# Designing a nanobody against a DUF1508 domain

The target is a DUF1508 domain-containing protein from Sphingobium indicum.

Target sequence: MSYYILAEKNERFGWTIQFGDKDKETVNAERDDYVSNGIKRKNLKVITAKSARKSDCDAAVASLNAKEA

Starting nanobody, numbered sequentially along the chain: QVQLQESGGGLVQAGGSLRLSCAASERTLSIYRIGWFRQGPGKEREFAAAIRSSSDLTYYADSVKGRFTISRDNDKNTVYLQMNSLKPDDTAVYYCAANVGRRPFNVRAPSDWDYWGQGTQVTVSS

Structure prediction before any mutation:
């Protein structure tokens, strides 16, 4: 039911979707791999979407961007 | 344009092993991930394993975890799927796939993969 998204913050676009999976541990591993490749942890977040549908994932990221505006 | 060529399929007894190869036509720098899907008789194509081109990050379907190992040889632009403890349920056409560039991605979804090979048959007899 739940879907997990790795979001990355950048200077131009705010938080954007980079990866998603139904298994949270898989998304955590992707985040950790990003960090090991030089992406700062403060610029990464794992968040929850209602489903894997693009609209649900976009809504989750939009909510994240709204909270940090 | 990425072209992918699978090899190493064949007939094997249950409990046996096979190693599949996927050769890519381009250097790994233009490929972000290479993976394997499989399609058994009467079934939909399903995710098996994938590997990031530039790191040791690997992904496995629950059904193959612990039995299959994905690896890469960047010098040859080739990805390997070592399949151990094979079961009749592993019988399928195995497809190599690749995605290019970093973008929204679901590793389990065939529609998220940009390029596909022609497939290689693996048959596991009981």
């Amino acid at each position: 039911m739940s879907y997990y998204i790795l979001a990355e913050k950048n200077e131009r676009f705010g938080w954007t979707i980079q990866f998603g999976d139904k298994d949270k541990e898989t998304v955590n591993a992707e985040r950790d791999d990003y960090v090991s490749n030089g992406i700062k942890r403060k610029n990464l977040k794992v968040i929850t979407a209602k489903s894997a549908r693009k609209s649900d994932c976009d809504a989750a990221v939009a909510s994240l961007n709204a909270k940090e505006a | 344009q990425v072209q992918l060529q699978e090899s190493g399929g064949g007939l094997v007894q249950a409990g046996g092993s096979l190693r599949l190869s996927c050769a890519a036509s381009e250097r790994t720098l233009s490929i972000y991930r290479i993976g394997w899907f499989r399609q058994g008789p009467g079934k939909e194509r399903e995710f098996a394993a994938a590997i990031r081109s530039s790191s040791d990050l690997t992904y496995y379907a629950d059904s193959v975890k612990g039995r299959f190992t994905i690896s890469r040889d960047n010098d040859k632009n080739t990805v390997y799927l070592q399949m151990n403890s094979l079961k009749p349920d592993d019988t399928a056409v195995y497809y190599c796939a690749a995605n290019v560039g970093r973008r929204p991605f679901n590793v389990r979804a065939p529609s998220d993969w940009d390029y596909w090979g022609q497939g290689t048959q693996v048959t596991v007899s009981s």

All structures and binding effects here are computed predictions, not experimental findings.

## CDR2 and CDR3 contacts

The first mutant combines Val107→Ile and Asp112→Glu in CDR3, and as a result predicted affinity is lost. In the starting design, Val107 rests against the target's Phe19, while Asp112 has no stable contact. Both swaps are conservative, yet the mutant cannot be placed reliably on the target, and the contacts don't say why.

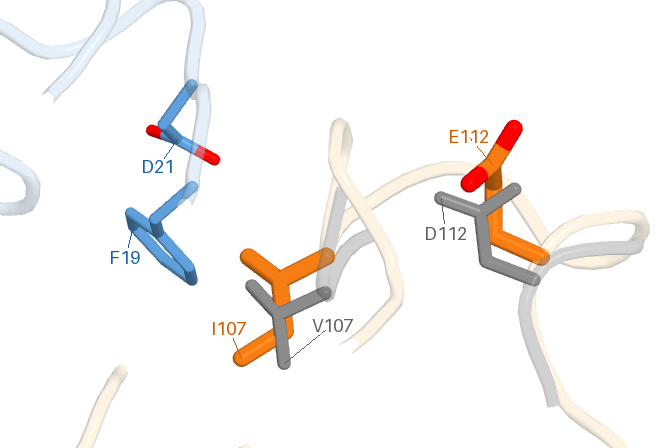
Val107→Ile and Asp112→Glu with target Phe19 and Asp21, showing old side chains in gray, new ones in orange and target residues in blue. In every panel, a dashed line is a polar contact in that particular model; the description keeps to bonds found in a majority of the models.

With Ser55→Lys and Pro104→Gln, the modelled association seems to deteriorate. Ser55 in CDR2 hydrogen-bonds to the target's Asp33, and Pro104 only grazes target Ile17 and Gln18. Lysine might look a good partner for aspartate, but it is much longer than serine, and no dependable binding mode emerges.

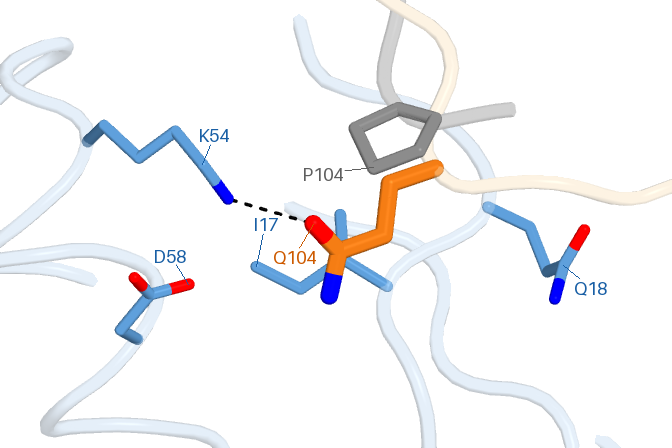
Pro104→Gln with target Ile17, Gln18, Lys54 and Asp58.

With the starting design still the baseline, Tyr59→Asn plus Arg108→Lys lowers predicted affinity. Tyr59 lies against target Phe19 and Thr26 and hydrogen-bonds to Glu30, while Arg108 forms a salt bridge with target Asp21. The mutant's placement is uncertain, perhaps because asparagine lacks the ring's reach and lysine offers fewer hydrogen bonds than arginine.

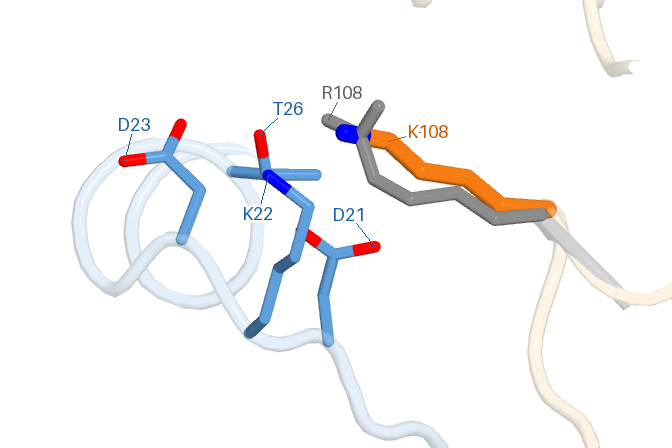
Arg108→Lys, overlaid on the earlier pose, with target Asp21, Lys22 and Asp23.

## CDR3 along the target's strand

As a result of Asn99→Gln, Pro104→His and Phe105→Tyr, a great deal of predicted affinity is gained, and this mutant becomes the current lead. Phe105 originally sits against target Phe19 and pairs its backbone with Gly20. Now His104 makes the backbone hydrogen bonds, to target Gln18 and Gly20. Tyr105 nestles among the target's Ile17, Lys54, Cys57 and Asp58, hydrogen-bonding to Asp58 and, through its backbone, to Tyr3. The binder's Arg103 also settles against target Gln18.

Proline has no backbone NH to donate, so replacing it plausibly lets the loop pair with the strand, while tyrosine adds a hydroxyl suited to Asp58. Position 99 has no stable contact before or after. Since the swaps arrive together, none gets sole credit.

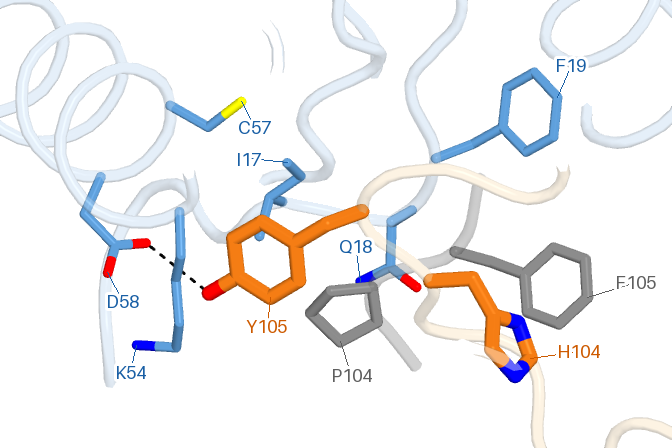
Phe105→Tyr and Pro104→His with target Ile17, Gln18, Phe19, Lys54, Cys57 and Asp58.

With Arg102→Tyr and Arg103→Lys, the predicted association seems to deteriorate sharply. In the lead, Arg102 forms a salt bridge with target Glu8 and leans on Tyr34, and Arg103 touches target Gln18. Tyrosine cannot supply that salt bridge, which may be why the model finds no convincing complex.

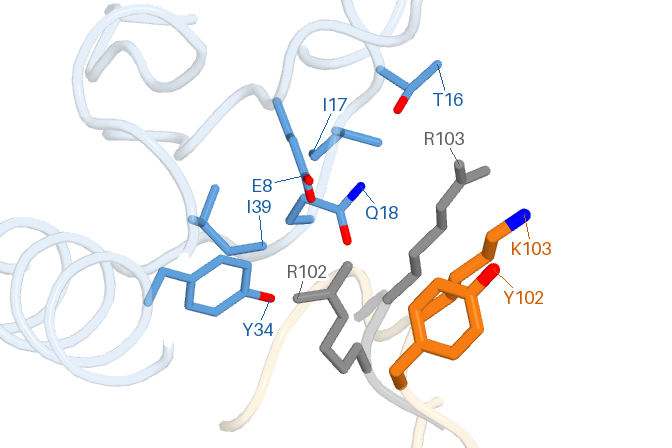
Arg102→Tyr and Arg103→Lys, overlaid on the earlier pose, with target Glu8, Gln18 and Tyr34.

Against the current lead, Arg33→His plus Asn106→His greatly lowers predicted affinity. The binder's Arg33, in CDR1, covers target Phe19 and pairs with Glu30, while Asn106 touches target Tyr3. Histidine is shorter than arginine and mostly neutral, so it probably cannot do both of Arg33's jobs, though there is no trustworthy structure to check.

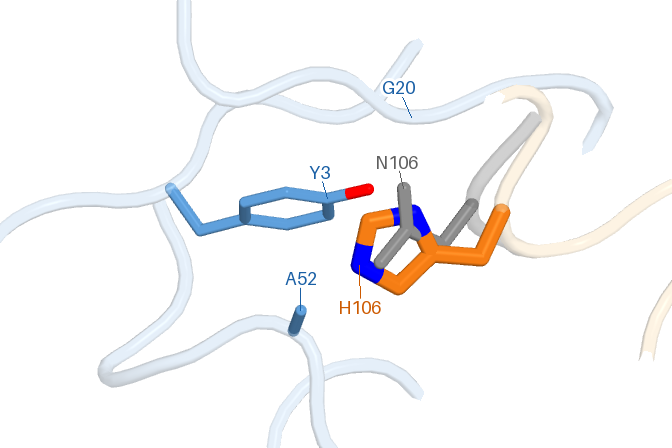
Asn106→His, overlaid on the earlier pose, with target Tyr3, Gly20 and Ala52.

As a result of Arg102→Gly, Tyr105→Ala and Arg108→Lys, much predicted affinity is lost. The first two remove the charge facing target Glu8 and the ring beside target Ile17 and Cys57. The third alters a residue that now bridges to both Asp21 and Asp23 on the target. No reliable placement remains, and any of these swaps could contribute.

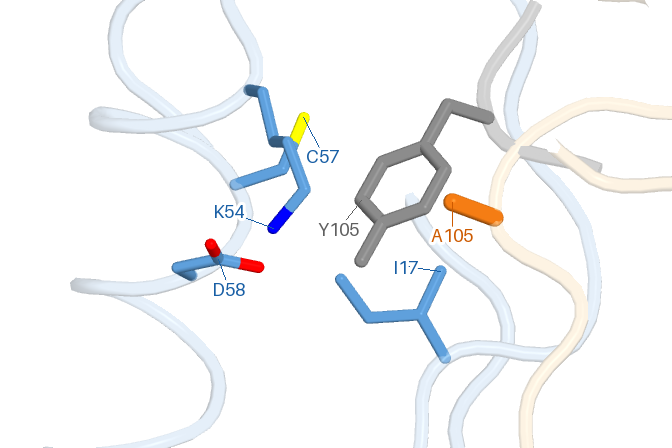
Tyr105→Ala with target Ile17, Lys54, Cys57 and Asp58.

With Arg102→Lys and His104→Asn, the modelled association seems to weaken badly. These look gentle, since lysine keeps the charge for target Glu8 and asparagine could still pair its backbone with target Gln18 and Gly20. Even so, the binding mode becomes uncertain. Arginine's flat guanidinium group may matter beside target Tyr34, or histidine may help shape the loop.

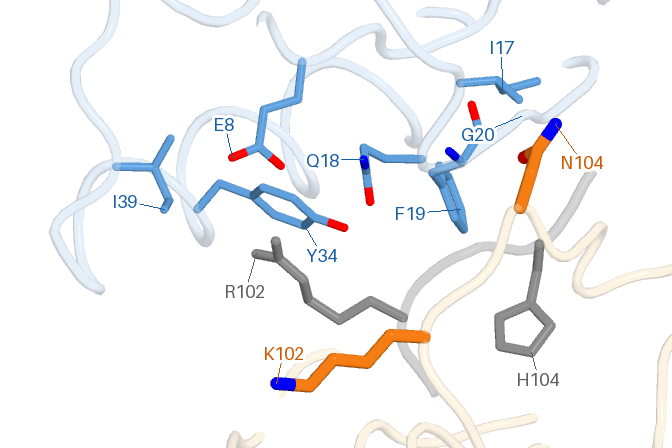
Arg102→Lys and His104→Asn, overlaid on the earlier pose, with target Glu8, Gln18, Gly20 and Tyr34.

Relative to the current lead, Tyr59→Lys, Arg102→Tyr and Arg103→Tyr lower predicted affinity by a wide margin. The binder gives up its ring against target Phe19 and Thr26, its charge opposite Glu8 and its arginine on Gln18. The model cannot settle on a complex, so the new tyrosines apparently do not compensate.

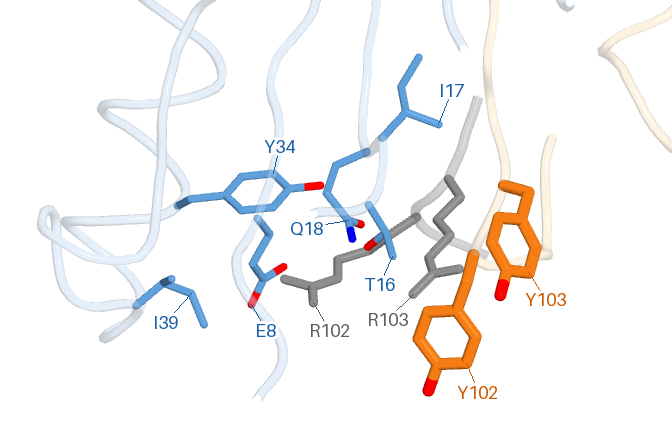
Arg102→Tyr and Arg103→Tyr, overlaid on the earlier pose, with target Glu8, Gln18 and Tyr34.

## CDR3 and the edges of the interface

As a result of Val107→Ile and Asp112→Glu, now made on the current lead, predicted affinity is gained, and both are carried forward. Ile107 lies against target Phe19 as valine does, position 112 still has no stable contact, and the binder's Asn106 eases away from target Tyr3. Isoleucine's extra carbon may fit the ring better once CDR3 is rearranged. This same pair sets the starting design back, so a swap's effect can depend on its background.

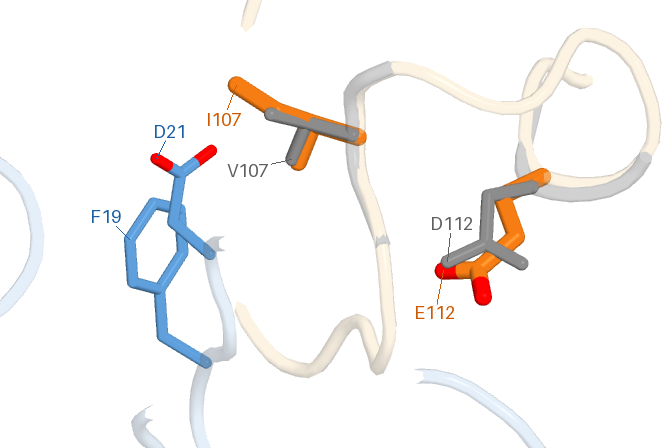
Val107→Ile and Asp112→Glu with target Phe19 and Asp21.

With Ala109→Asp and Asp114→Asn, the predicted association seems to improve, giving a new lead. Neither CDR3 position holds a steady contact with the target before or after, so any effect is presumably indirect, perhaps through loop shape.

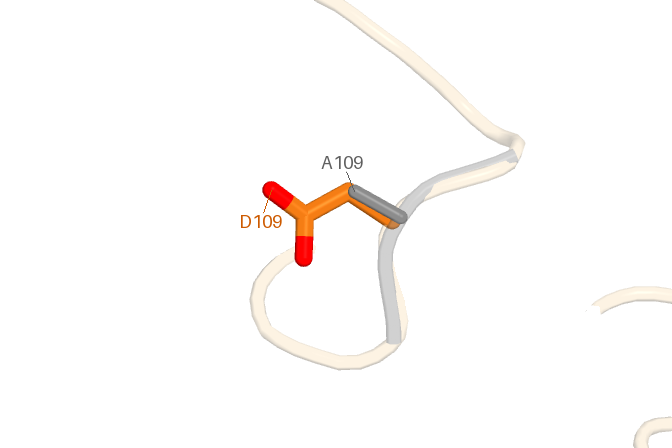
Ala109→Asp, with no target residue near enough to draw.

Taking that lead as the baseline, Arg103→Lys plus Arg108→Gln lowers predicted affinity. Arg103 here touches target Ile17 and Gln18 and hydrogen-bonds to Ile17's backbone, whereas lysine keeps only the touch on Ile17. Gln108 loses the salt bridge and merely brushes target Asp21. Removing the positive charge near target Lys22 apparently does not repay these losses.

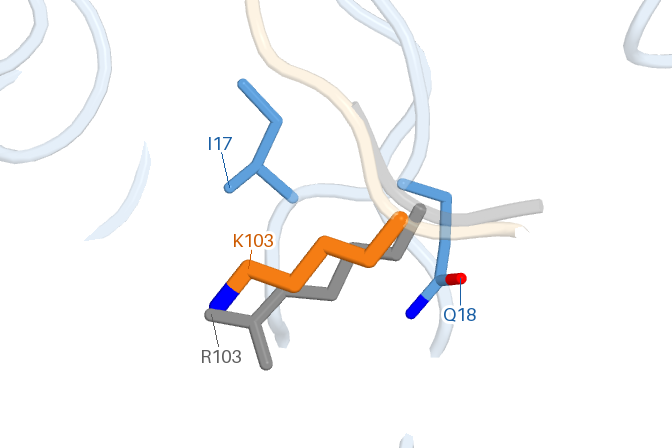
Arg103→Lys with target Ile17 and Gln18.

As a result of Tyr105→Thr and Asn106→Ala, predicted affinity is lost. Thr105 keeps the backbone bond to target Tyr3 and the contact with Ile17, but no longer reaches Lys54, Cys57 or Asp58. Position 106 is marginal with either residue, which makes the missing ring the likelier cause.

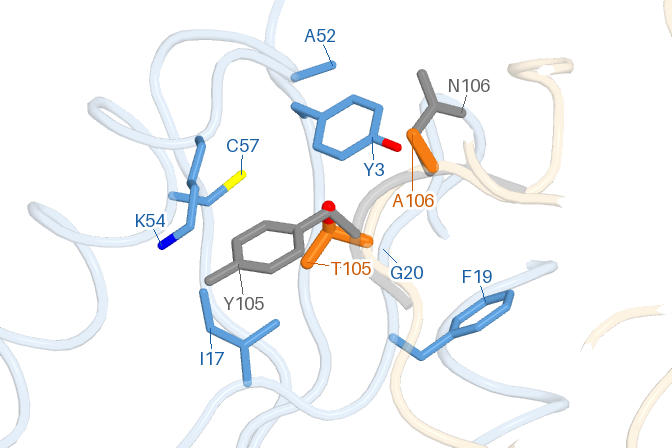
Tyr105→Thr and Asn106→Ala with target Tyr3, Ile17, Gly20, Lys54 and Cys57.

With Leu29→Ser in CDR1 and Val100→Thr in CDR3, the modelled association seems to improve, and this mutant takes over as the current lead. Both swaps make a hydrophobic position polar. Neither site steadily touches the target in either form, so the contacts leave the gain unexplained.

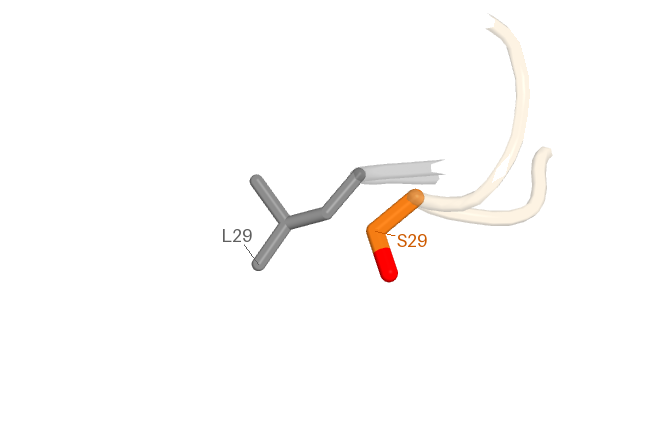
Leu29→Ser, with no target residue near enough to draw.

## Around target Phe19, Glu30 and Asp58

Compared with the current lead, Arg33→Lys plus Tyr59→Pro lowers predicted affinity steeply. Lys33 preserves arginine's contacts with target Phe19 and Glu30, but Pro59 loses both and touches only Thr26. CDR2 also shifts: Leu57 leaves target Glu30 and Asp33, Arg52 presses against them, and Ser54 hydrogen-bonds to Asp33. This points toward the lost tyrosine, or proline's backbone constraint, without clearing the lysine.

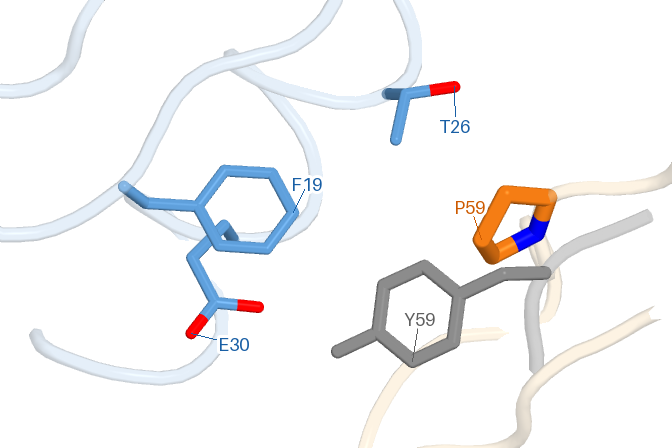
Tyr59→Pro with target Phe19, Thr26 and Glu30.

As a result of Arg33→Ile and Tyr105→Asn, predicted affinity drops a long way. Ile33 holds neither target Phe19 nor Glu30, and Asn105 retains only the backbone bond to target Tyr3. The binder's Tyr32 picks up a hydrogen bond to Glu30 and Asn106 returns to Tyr3, but these seem poor substitutes.

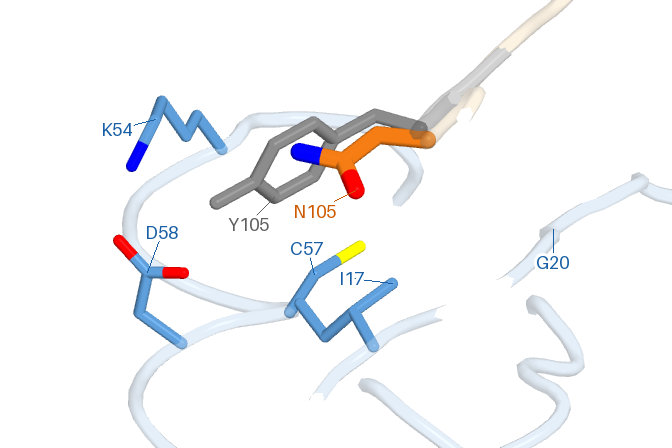
Tyr105→Asn with target Ile17, Lys54, Cys57 and Asp58.

With Tyr59→His, Tyr105→Glu and Arg108→Tyr, the predicted association seems to deteriorate severely, and no credible complex forms in the model. Histidine shortens the reach toward target Glu30, glutamate would bring negative charge near target Asp58, and tyrosine cannot form salt bridges with target Asp21 and Asp23.

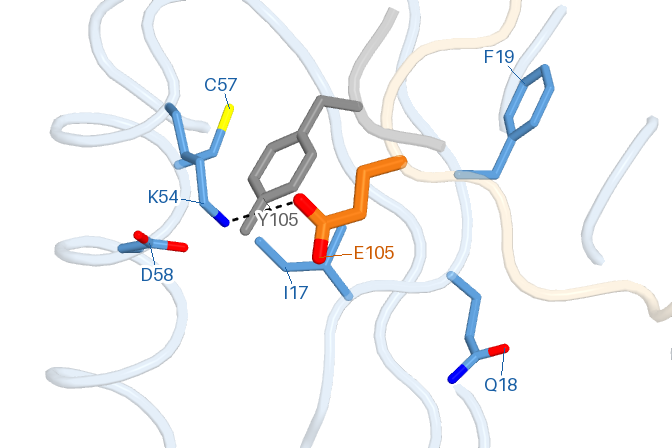
Tyr105→Glu with target Ile17, Lys54, Cys57 and Asp58.

## What this target wants

The best design carries Leu29→Ser, Asn99→Gln, Val100→Thr, Pro104→His, Phe105→Tyr, Val107→Ile, Ala109→Asp, Asp112→Glu and Asp114→Asn. It is predicted to bind far better than the start, with a confidently modelled interface.

Final sequence: QVQLQESGGGLVQAGGSLRLSCAASERTSSIYRIGWFRQGPGKEREFAAAIRSSSDLTYYADSVKGRFTISRDNDKNTVYLQMNSLKPDDTAVYYCAAQTGRRHYNIRDPSEWNYWGQGTQVTVSS

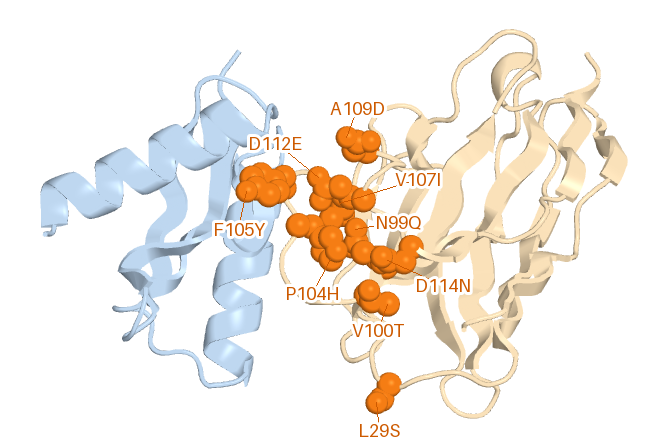
The final complex, with the target in pale blue, the binder in pale orange and changed side chains as orange spheres.

The predictions favor a CDR3 that pairs backbone to backbone with target Gln18 and Gly20, as His104 does, followed by a tyrosine at 105 that spans target Ile17 to Asp58. They also favor covering target Phe19 with the binder's Arg33, Tyr59 and a branched hydrophobic residue at 107.

The target's acidic groups are best met with arginines: binder position 33 for Glu30, 52 for Glu30 and Asp33, 102 for Glu8, and 108 for Asp21 and Asp23. Binder Arg103 adds contact with target Gln18, Leu57 lies along the target's helix, and framework Asp62 pairs with target Lys22.

The predictions argue against proline at 104, small or acidic residues at 105, and replacing Tyr59 or the arginines at 33, 102, 103 and 108, even with lysine. Every mutant contains several swaps, so these preferences are inferred from combinations.